A lone tyrosine, the only one in the whole protein, sits on a helix of this target among leucines and serines. It offers a flat aromatic face with a polar tip, in a neighborhood that is mostly greasy but edged with charge. The target is a DUF1844 domain-containing protein from Desulfobacteraceae, and the binder is a nanobody, a single antibody domain that makes most of its contacts through three loops, CDR1, CDR2 and CDR3.

Target sequence: MSEGKGFTMKNGQGPSGKGKKMPTVDFSTFILSLYSSALVQLGEMEDPTTGQKGKNLDLGRQTIDMIVMLEEKTRGNLDNDEANLIKSLVHEVRLAFVRAKG

Starting nanobody: EVQLQASGGGLVQAGGSLRLSCAASRSVVSNYTIGWYRQAPGKQRELVASITSRDLKIYPDSVKGRFAISRDNAENTVYLQMNSLKPEDTAVYYCNTIYAFPNDFWGQGTQVTVSS

This is the structural model for those sequences.
Amino acid sequence: MSEGKGFTMKNGQGPSGKGKKMPTVDFSTFILSLYSSALVQLGEMEDPTTGQKGKNLDLGRQTIDMIVMLEEKTRGNLDNDEANLIKSLVHEVRLAFVRAKG
Amino acid sequence: EVQLQASGGGLVQAGGSLRLSCAASRSVVSNYTIGWYRQAPGKQRELVASITSRDLKIYPDSVKGRFAISRDNAENTVYLQMNSLKPEDTAVYYCNTIYAFPNDFWGQGTQVTVSS
Repeated sequence: MSEGKGFTMKNGQGPSGKGKKMPTVDFSTFILSLYSSALVQLGEMEDPTTGQKGKNLDLGRQTIDMIVMLEEKTRGNLDNDEANLIKSLVHEVRLAFVRAKG
Repeated sequence: EVQLQASGGGLVQAGGSLRLSCAASRSVVSNYTIGWYRQAPGKQRELVASITSRDLKIYPDSVKGRFAISRDNAENTVYLQMNSLKPEDTAVYYCNTIYAFPNDFWGQGTQVTVSS
């Protein structure tokens, strides 16, 4: 399975990855992954795959806009923990953007 | 490439406690969002705790009040303190970074078995 699909190019590789098992997608995991991606794009977090920091403010802004849109679209449909999480992450990523602009 | 290794599992009676450790191959735990996941036989892997670089901690209702995630940057390790364990907590537990979903590499998990 390698043709134009999905989230991964590597399935069940190596002994420690035997029988590859993906986490169940939930809102908190998804929004945390977007938050981490934004921090990488803004240069605040090292990219875990390359081990390097870079900065792409346009891409970072786009990711922030996705998080903000998700907060708006999910309003009234989240449990308390999810709602508190995304509210906190929107605040933090906006501050990270200000820091990245510098 | 960051490699994470979970350890500290074992057999414990219901109501007991265990502390799991997630050690990184290099000094990066302060910089990443780290999640603890578990997978019971025949079930999908599920998130049971996460911690951001700003120490925001997240737990699903099934473990809230019983599990506590923490980070020790000097030891480059993330911990999962599990208290008041129940038989339904029996699973293999994994830790990984939460970044650019989904994650492709999972190290060996650590087995937690809770007997009634």

Residues are numbered sequentially along each chain, not by an antibody scheme. All structures and outcomes here are computed, not measured, and any effect on binding would need to be confirmed by experiment.

The tyrosine is Y35. Around it on the target's helices lie L32, S33, S36, L39 and L85, while a nearby loop brings M45, E46, D47 and P48. In the starting model, the binder's Y32 and Y99 reached that loop, T52 lay against Y35, I58 against L85 and I98 against L32 and S33. Each mutant below was compared with the best design so far, which at first was this starting nanobody.

## T33L + S53I

T33, in CDR1, hydrogen-bonded to the target's S36. S53, in CDR2, only just reached L39. Both swaps replaced a small polar side chain with a larger, greasy one.

The double mutant ranked higher, and both swaps were carried forward. In the new model L33 lay against Y35 and S36, while I53 covered L39 and M45. The binding pose also shifted, and the binder's V2 gained contact with P48. A likely reason is that the added hydrophobic surface outweighed the lost hydrogen bond, though the two swaps can't be credited separately.

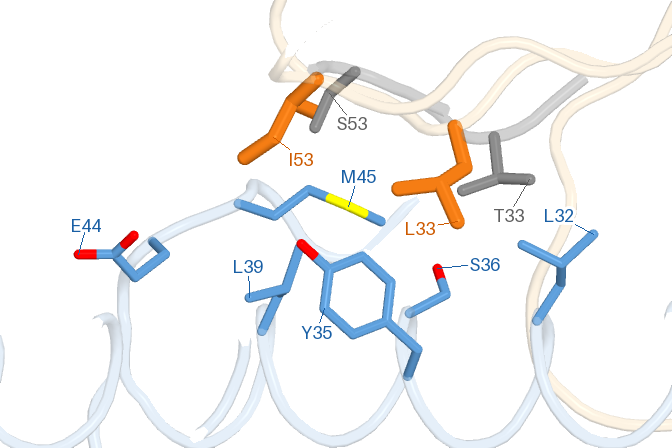
T33L + S53I, with the old side chains in gray, the new ones in orange and the target's L32, Y35, S36, L39, E44 and M45 in blue. Here and below, any dashes link polar atoms that lie close in one sampled model; the text goes by what most predictions agree on, which may be fewer bonds.

## L33V

This swap trimmed the new leucine in CDR1, which touched Y35 and S36, to the smaller valine.

Predicted affinity was essentially unchanged, so L33 stayed. V33 still met Y35 but no longer S36, while the binder's I98 picked up S33. Both side chains are hydrophobic, which may be what counts most here.

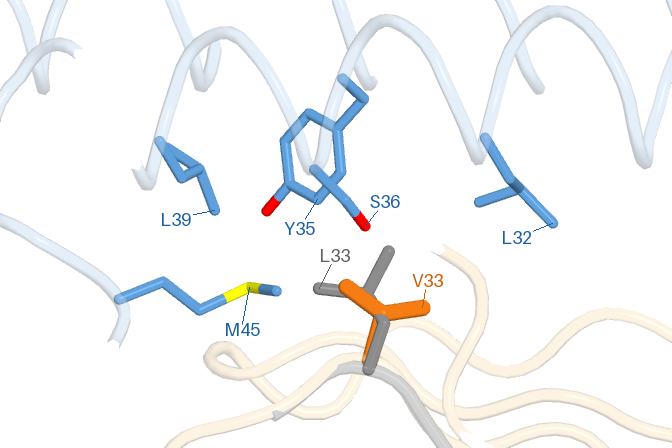
L33V beside the target's L32, Y35, S36, L39 and M45.

## T52I + F101S

T52, in CDR2, rested against Y35. F101, in CDR3, was now packed among T29, F30 and S33 of the target. One swap made a side chain greasier, and the other replaced an aromatic ring with a small polar group.

This mutant was predicted to bind far worse, and neither swap was kept. I52 held on to Y35, but S101 had only a marginal contact with T49, and all three of F101's earlier contacts were gone. The loss of that ring is a plausible cause, but the pairing leaves the share of each swap open.

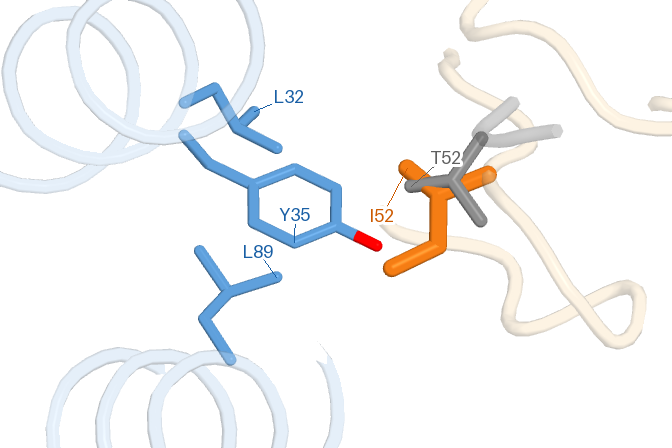
The T52I swap of this double mutant, with the target's L32, Y35 and L89.

## L33K + I53F

Here both residues from the first mutant changed again. L33, against Y35 and S36, became a charged lysine, and I53, against L39 and M45, became a bulkier phenylalanine.

The ranking fell a long way, and the best design so far was left as it was. The model gave no reliable placement for either new side chain, so there are no new contacts to interpret. A lysine's charge is a poor match for a greasy patch, which may have contributed, but the effect of the phenylalanine can't be separated from it.

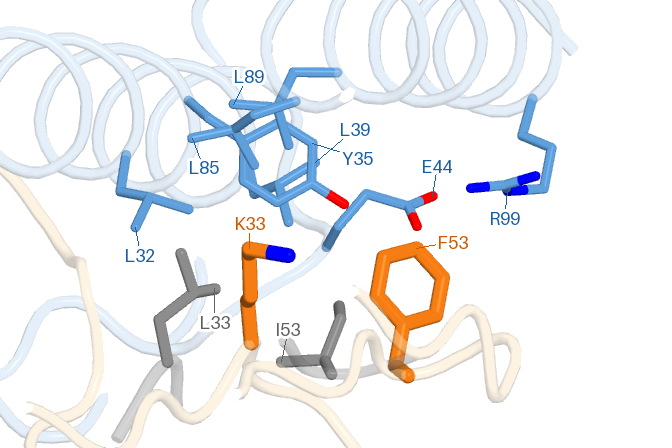
L33K + I53F, with the target's L32, Y35, L39, E44, L85, L89 and R99.

## I53V + R54M

I53 covered L39 and M45. Its neighbor R54 sat near the target's R99, two positive charges close together. The swaps shortened the first side chain and removed the charge from the second.

Predicted affinity was lower, so I53 and R54 both remained. V53 kept M45 but lost L39, and M54 settled against E92. Removing the like-charge pair did not lift the mutant overall. Valine's smaller size may explain the lost leucine contact, though the drop itself belongs to the pair.

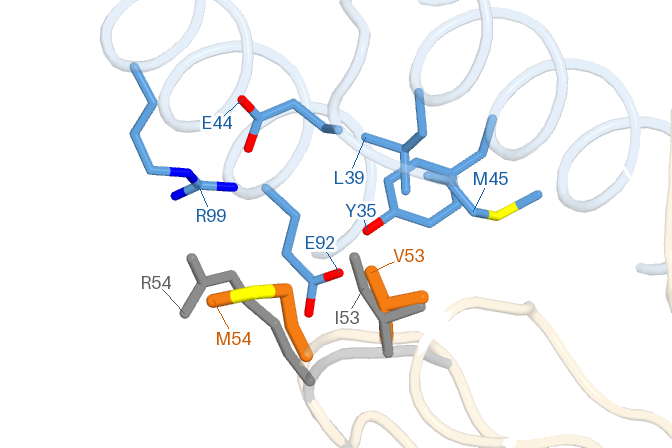
I53V + R54M, with the target's Y35, L39, E44, M45, E92 and R99.

## N31M

N31, in CDR1, hydrogen-bonded to the target's E46 and lay against it. The swap put a long, flexible, greasy side chain in its place.

The mutant ranked level with the best design so far, which did not change. M31 touched M45, E46 and K53, and a hydrogen bond now ran between its backbone and that of E46. Contact with E46 survived in a new form, which may be why so different a side chain was tolerated.

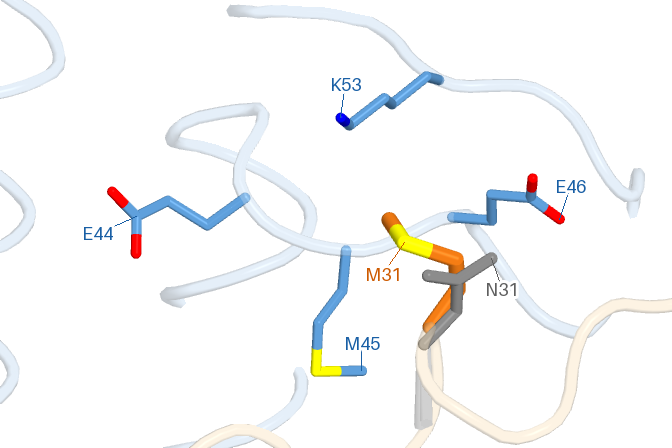
N31M, with the target's E44, M45, E46 and K53.

## Y99I + F101T

Y99, in CDR3, had the widest reach of any binder residue: it touched S36, S37, V40, D47, P48 and T49, and it hydrogen-bonded to D47. F101 lay against T29, F30 and S33. Both aromatic rings were replaced, one by isoleucine and one by threonine.

This mutant was predicted to bind worse, and both rings stayed in the design. I99 kept only P48, and T101 had no steady contact with the target. The pose moved, and V2 lost P48. Isoleucine has neither the ring nor the hydroxyl of tyrosine, which fits the lost contacts, but the two swaps share the result.

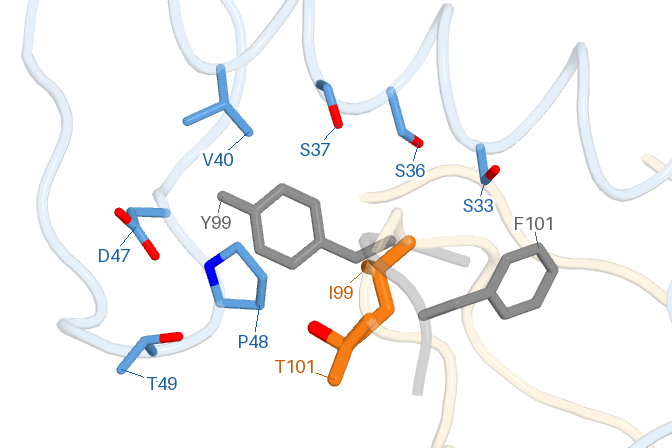
Y99I + F101T, with the target's S33, S36, S37, V40, D47, P48 and T49.

## N31D

The same CDR1 position was changed again, this time from asparagine to the similarly sized but negatively charged aspartate. N31 still had its hydrogen bond to E46.

No real change in predicted affinity followed, and N31 was retained. D31 sat close to E46, negative beside negative. That would normally be unfavorable, so the contacts don't explain why the mutant held its rank.

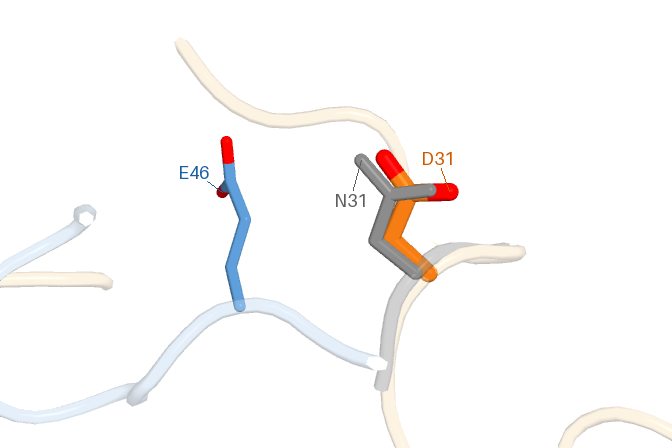
N31D, with the target's E46.

## T97I + Y99N

T97, in CDR3, touched P48. Y99 again had its broad set of contacts and its hydrogen bond to D47. The swaps made the first residue greasier and turned the second into a small polar one.

The mutant ranked lower, and the best design so far kept T97 and Y99. I97 still met P48, but N99 was left with a hydrogen bond from its backbone to S33. The pose shifted, V2 lost P48, and some new contacts formed near R99, E92 and D81. Asparagine is too small to replace a tyrosine's surface, a likely factor, although T97I was present too.

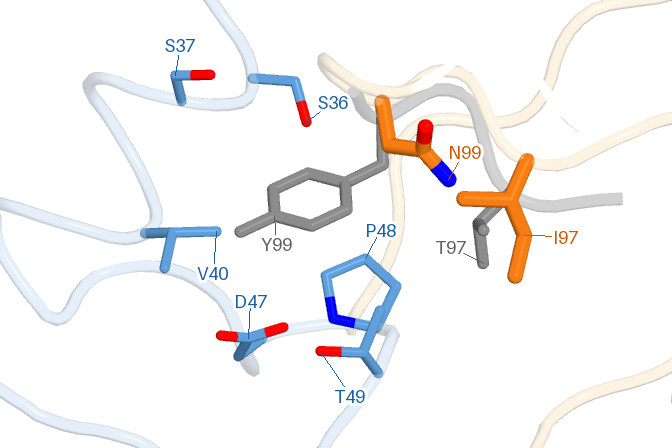
T97I + Y99N, with the target's S36, S37, V40, D47, P48 and T49.

## A100F

A100, near the middle of CDR3, was a tiny side chain that came only marginally close to S37. The swap gave it a large aromatic ring.

Predicted affinity was higher, and F100 was carried forward. The ring lay against L34, a leucine that A100 had not touched. Since this was a single swap, the gain belongs to it, and the extra hydrophobic contact is a reasonable explanation.

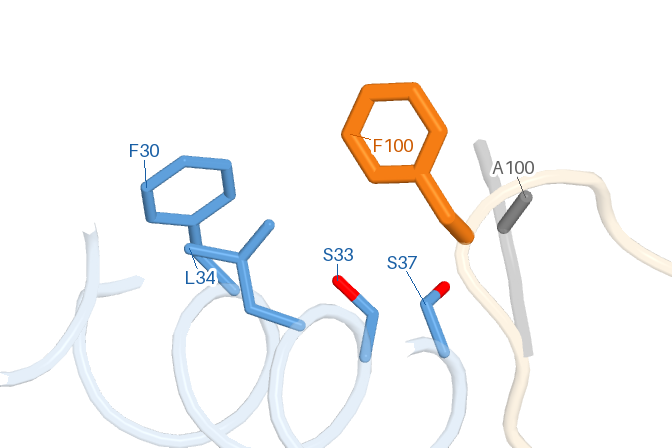
A100F, with the target's F30, S33, L34 and S37.

## T52I + L56F

T52 lay against Y35, as before. L56, also in CDR2, had slight contact with L85, S88 and L89. This mutant paired the earlier isoleucine at 52 with a larger, aromatic side chain at 56.

It ranked far lower, and T52 and L56 were kept. I52 again stayed on Y35, while F56 retained only a faint contact with L85. F100 even gained F30 and S33. The contacts don't account for so large a drop, and the two swaps can't be told apart.

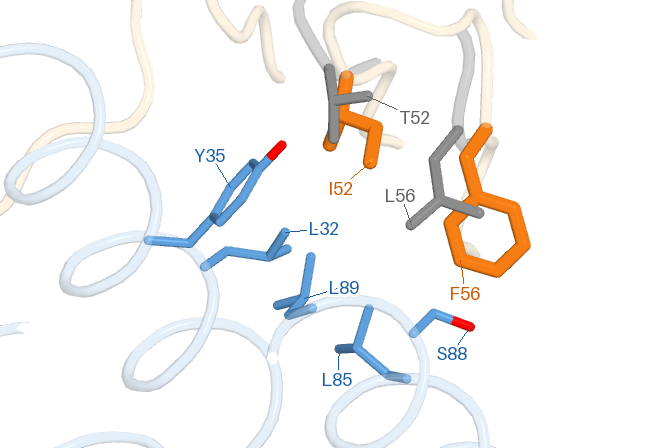
T52I + L56F, with the target's L32, Y35, L85, S88 and L89.

## Y32E

Y32, in CDR1, lay against E46 and P48 and hydrogen-bonded to E46. The swap replaced its ring with a negatively charged glutamate.

The mutant was predicted to bind far worse, and Y32 stayed. E32 came only loosely near M45. The pose shifted, and V2 and E1 lost their places on P48 and T49. A negative charge is a poor choice beside the target's E46, and the lost ring may have added to the damage.

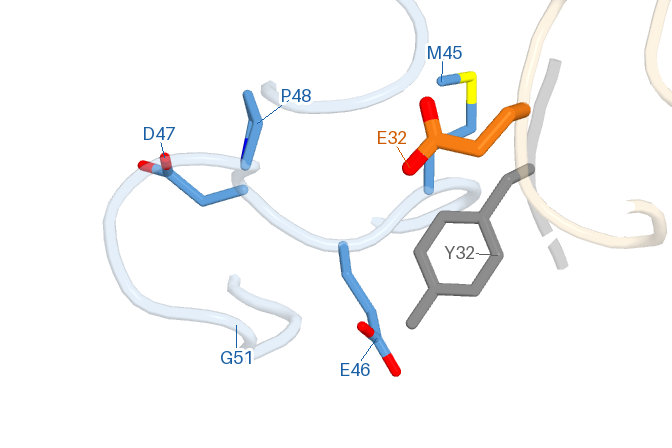
Y32E, with the target's M45, E46, D47, P48 and G51.

## Y32N + F100Y

Y32 was changed again, now to a small, neutral asparagine. Alongside it, F100, which rested on L34, gained a hydroxyl group by becoming tyrosine.

A steep fall in rank followed, and neither swap entered the best design so far. N32 had only faint contact with M45 and P48, and Y100 had slipped from L34 to the edge of S33. The pose moved much as it had with Y32E. The loss of the ring at 32 is a likely contributor, but this mutant doesn't show what F100Y would do alone.

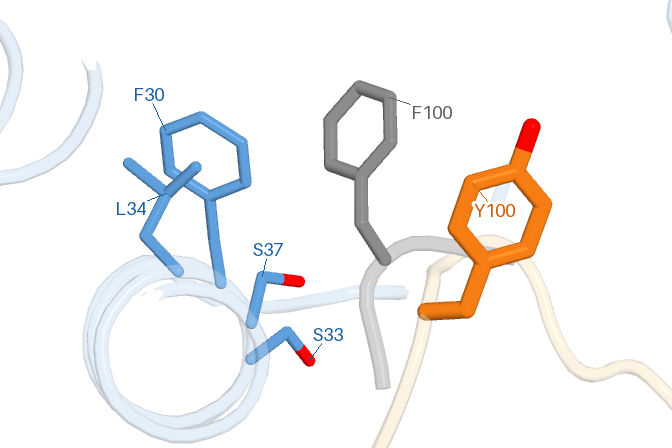
The F100Y swap of this double mutant, with the target's F30, S33, L34 and S37.

## I58V

I58, in CDR2, packed against L32 and L85. The swap took away a single carbon and left the side chain hydrophobic.

This mutant ranked higher, so V58 joined the best design so far. V58 touched the same two leucines, and the only contact to disappear was that of the distant E1 with T49. Nothing in the contacts explains the improvement. A slightly better fit is possible, but the model doesn't show it directly.

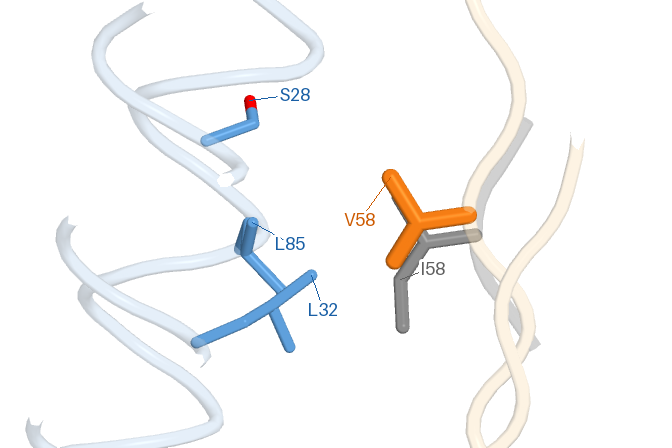
I58V, with the target's S28, L32 and L85.

## Y32K

Position 32 changed once more, this time from tyrosine to a positively charged lysine. Y32 was still hydrogen-bonded to E46 and lying against E46 and P48.

Predicted affinity was lower, and the tyrosine remained. K32 only grazed M45 and E46, V2 lost P48, and N31 lost its hydrogen bond to E46. Opposite charge near E46 was evidently no substitute in this model, perhaps because lysine lacks the aromatic surface that had covered P48.

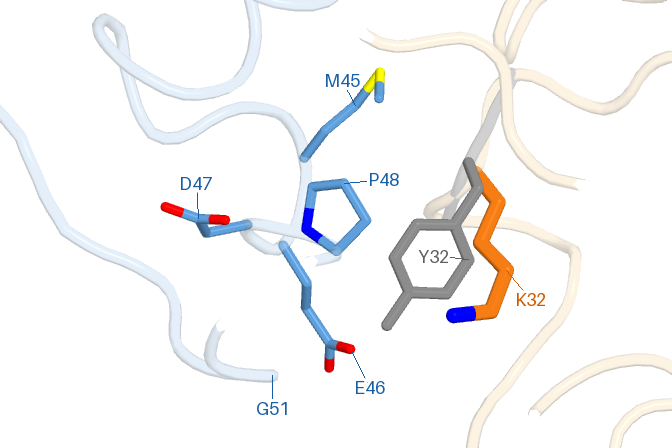
Y32K, with the target's M45, E46, D47, P48 and G51.

## N31S

This swap made N31, the residue bonded to E46, into the smaller serine.

The two designs ranked about equally, and N31 was kept. S31 still touched E46, now with a hydrogen bond between the two backbones, and E1 regained T49. The contact with E46 doesn't seem to need a particular side chain.

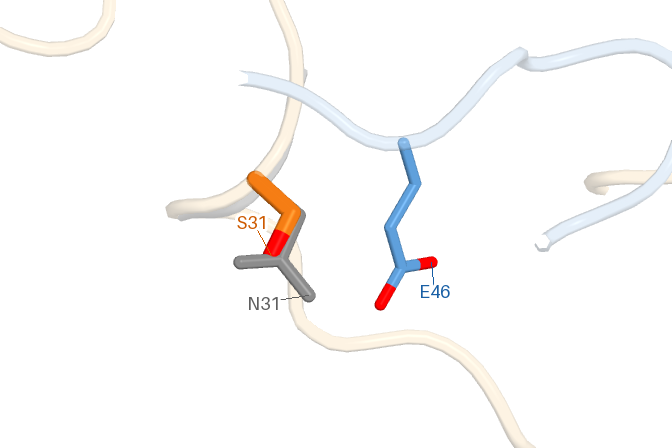
N31S, with the target's E46.

## V28T

V28, at the start of CDR1, had no steady contact with the target. The swap exchanged it for threonine, similar in size but more polar.

Predicted affinity barely moved, and V28 stayed. T28 made no steady contact either, although E1 gained a backbone hydrogen bond with T49. A residue this far from the target would be expected to have little direct effect.

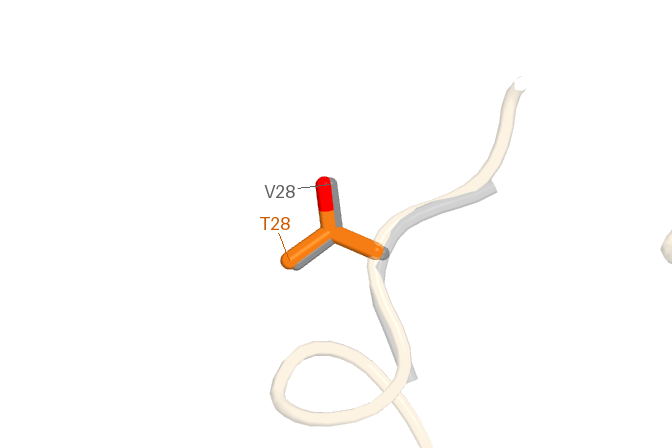
V28T, with no target residue close enough to be drawn.

## The final design

The overall best was the mutant that introduced I58V. It carries four changes from the start, T33L, S53I, A100F and I58V, and it ranked far higher than the starting nanobody, with a confidently predicted interface.

Final nanobody: EVQLQASGGGLVQAGGSLRLSCAASRSVVSNYLIGWYRQAPGKQRELVASITIRDLKVYPDSVKGRFAISRDNAENTVYLQMNSLKPEDTAVYYCNTIYFFPNDFWGQGTQVTVSS

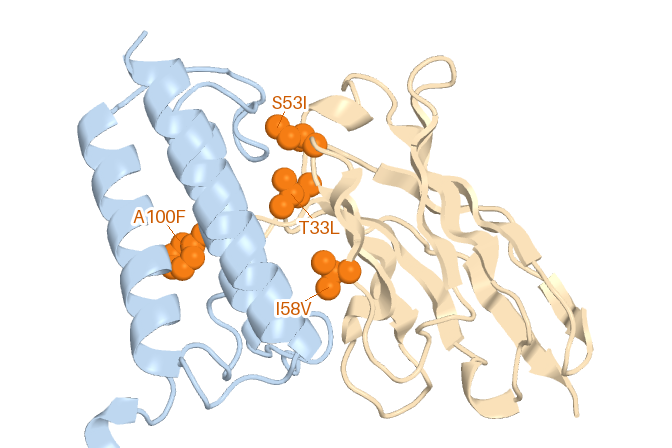
The whole final complex, with the target in pale blue, the binder in pale orange and the side chains that differ from the start as orange spheres.

## What this target wants from a binder

The predictions favor a greasy center with aromatic residues around it. At 33, leucine and valine did about equally well against Y35, and lysine appeared only in a mutant that fell far. At 53, isoleucine spans L39 and M45; valine and phenylalanine both came in lower-ranked mutants, though always with a second swap. Position 58 favors valine over isoleucine against L32 and L85, and position 100 favors phenylalanine over alanine, against L34.

The loop from M45 to T49 calls for tyrosines. Y32 has the clearest support, since glutamate and lysine each ranked lower as single swaps, and asparagine did so in a pair. Y99, which bonds to D47 and touches several residues around it, was lost only in double mutants that ranked lower, so its case is good but less clean. The same doubt applies to F101. Position 31, by contrast, accepted asparagine, methionine, aspartate and serine alike.

The main things to avoid are charge at 32 and, more tentatively, lysine at 33 and the loss of the rings at 99 and 101. T52I deserves caution too: it kept its contact with Y35, yet both mutants that carried it ranked far lower. Preserving a contact, in these predictions, was no guarantee of preserving affinity.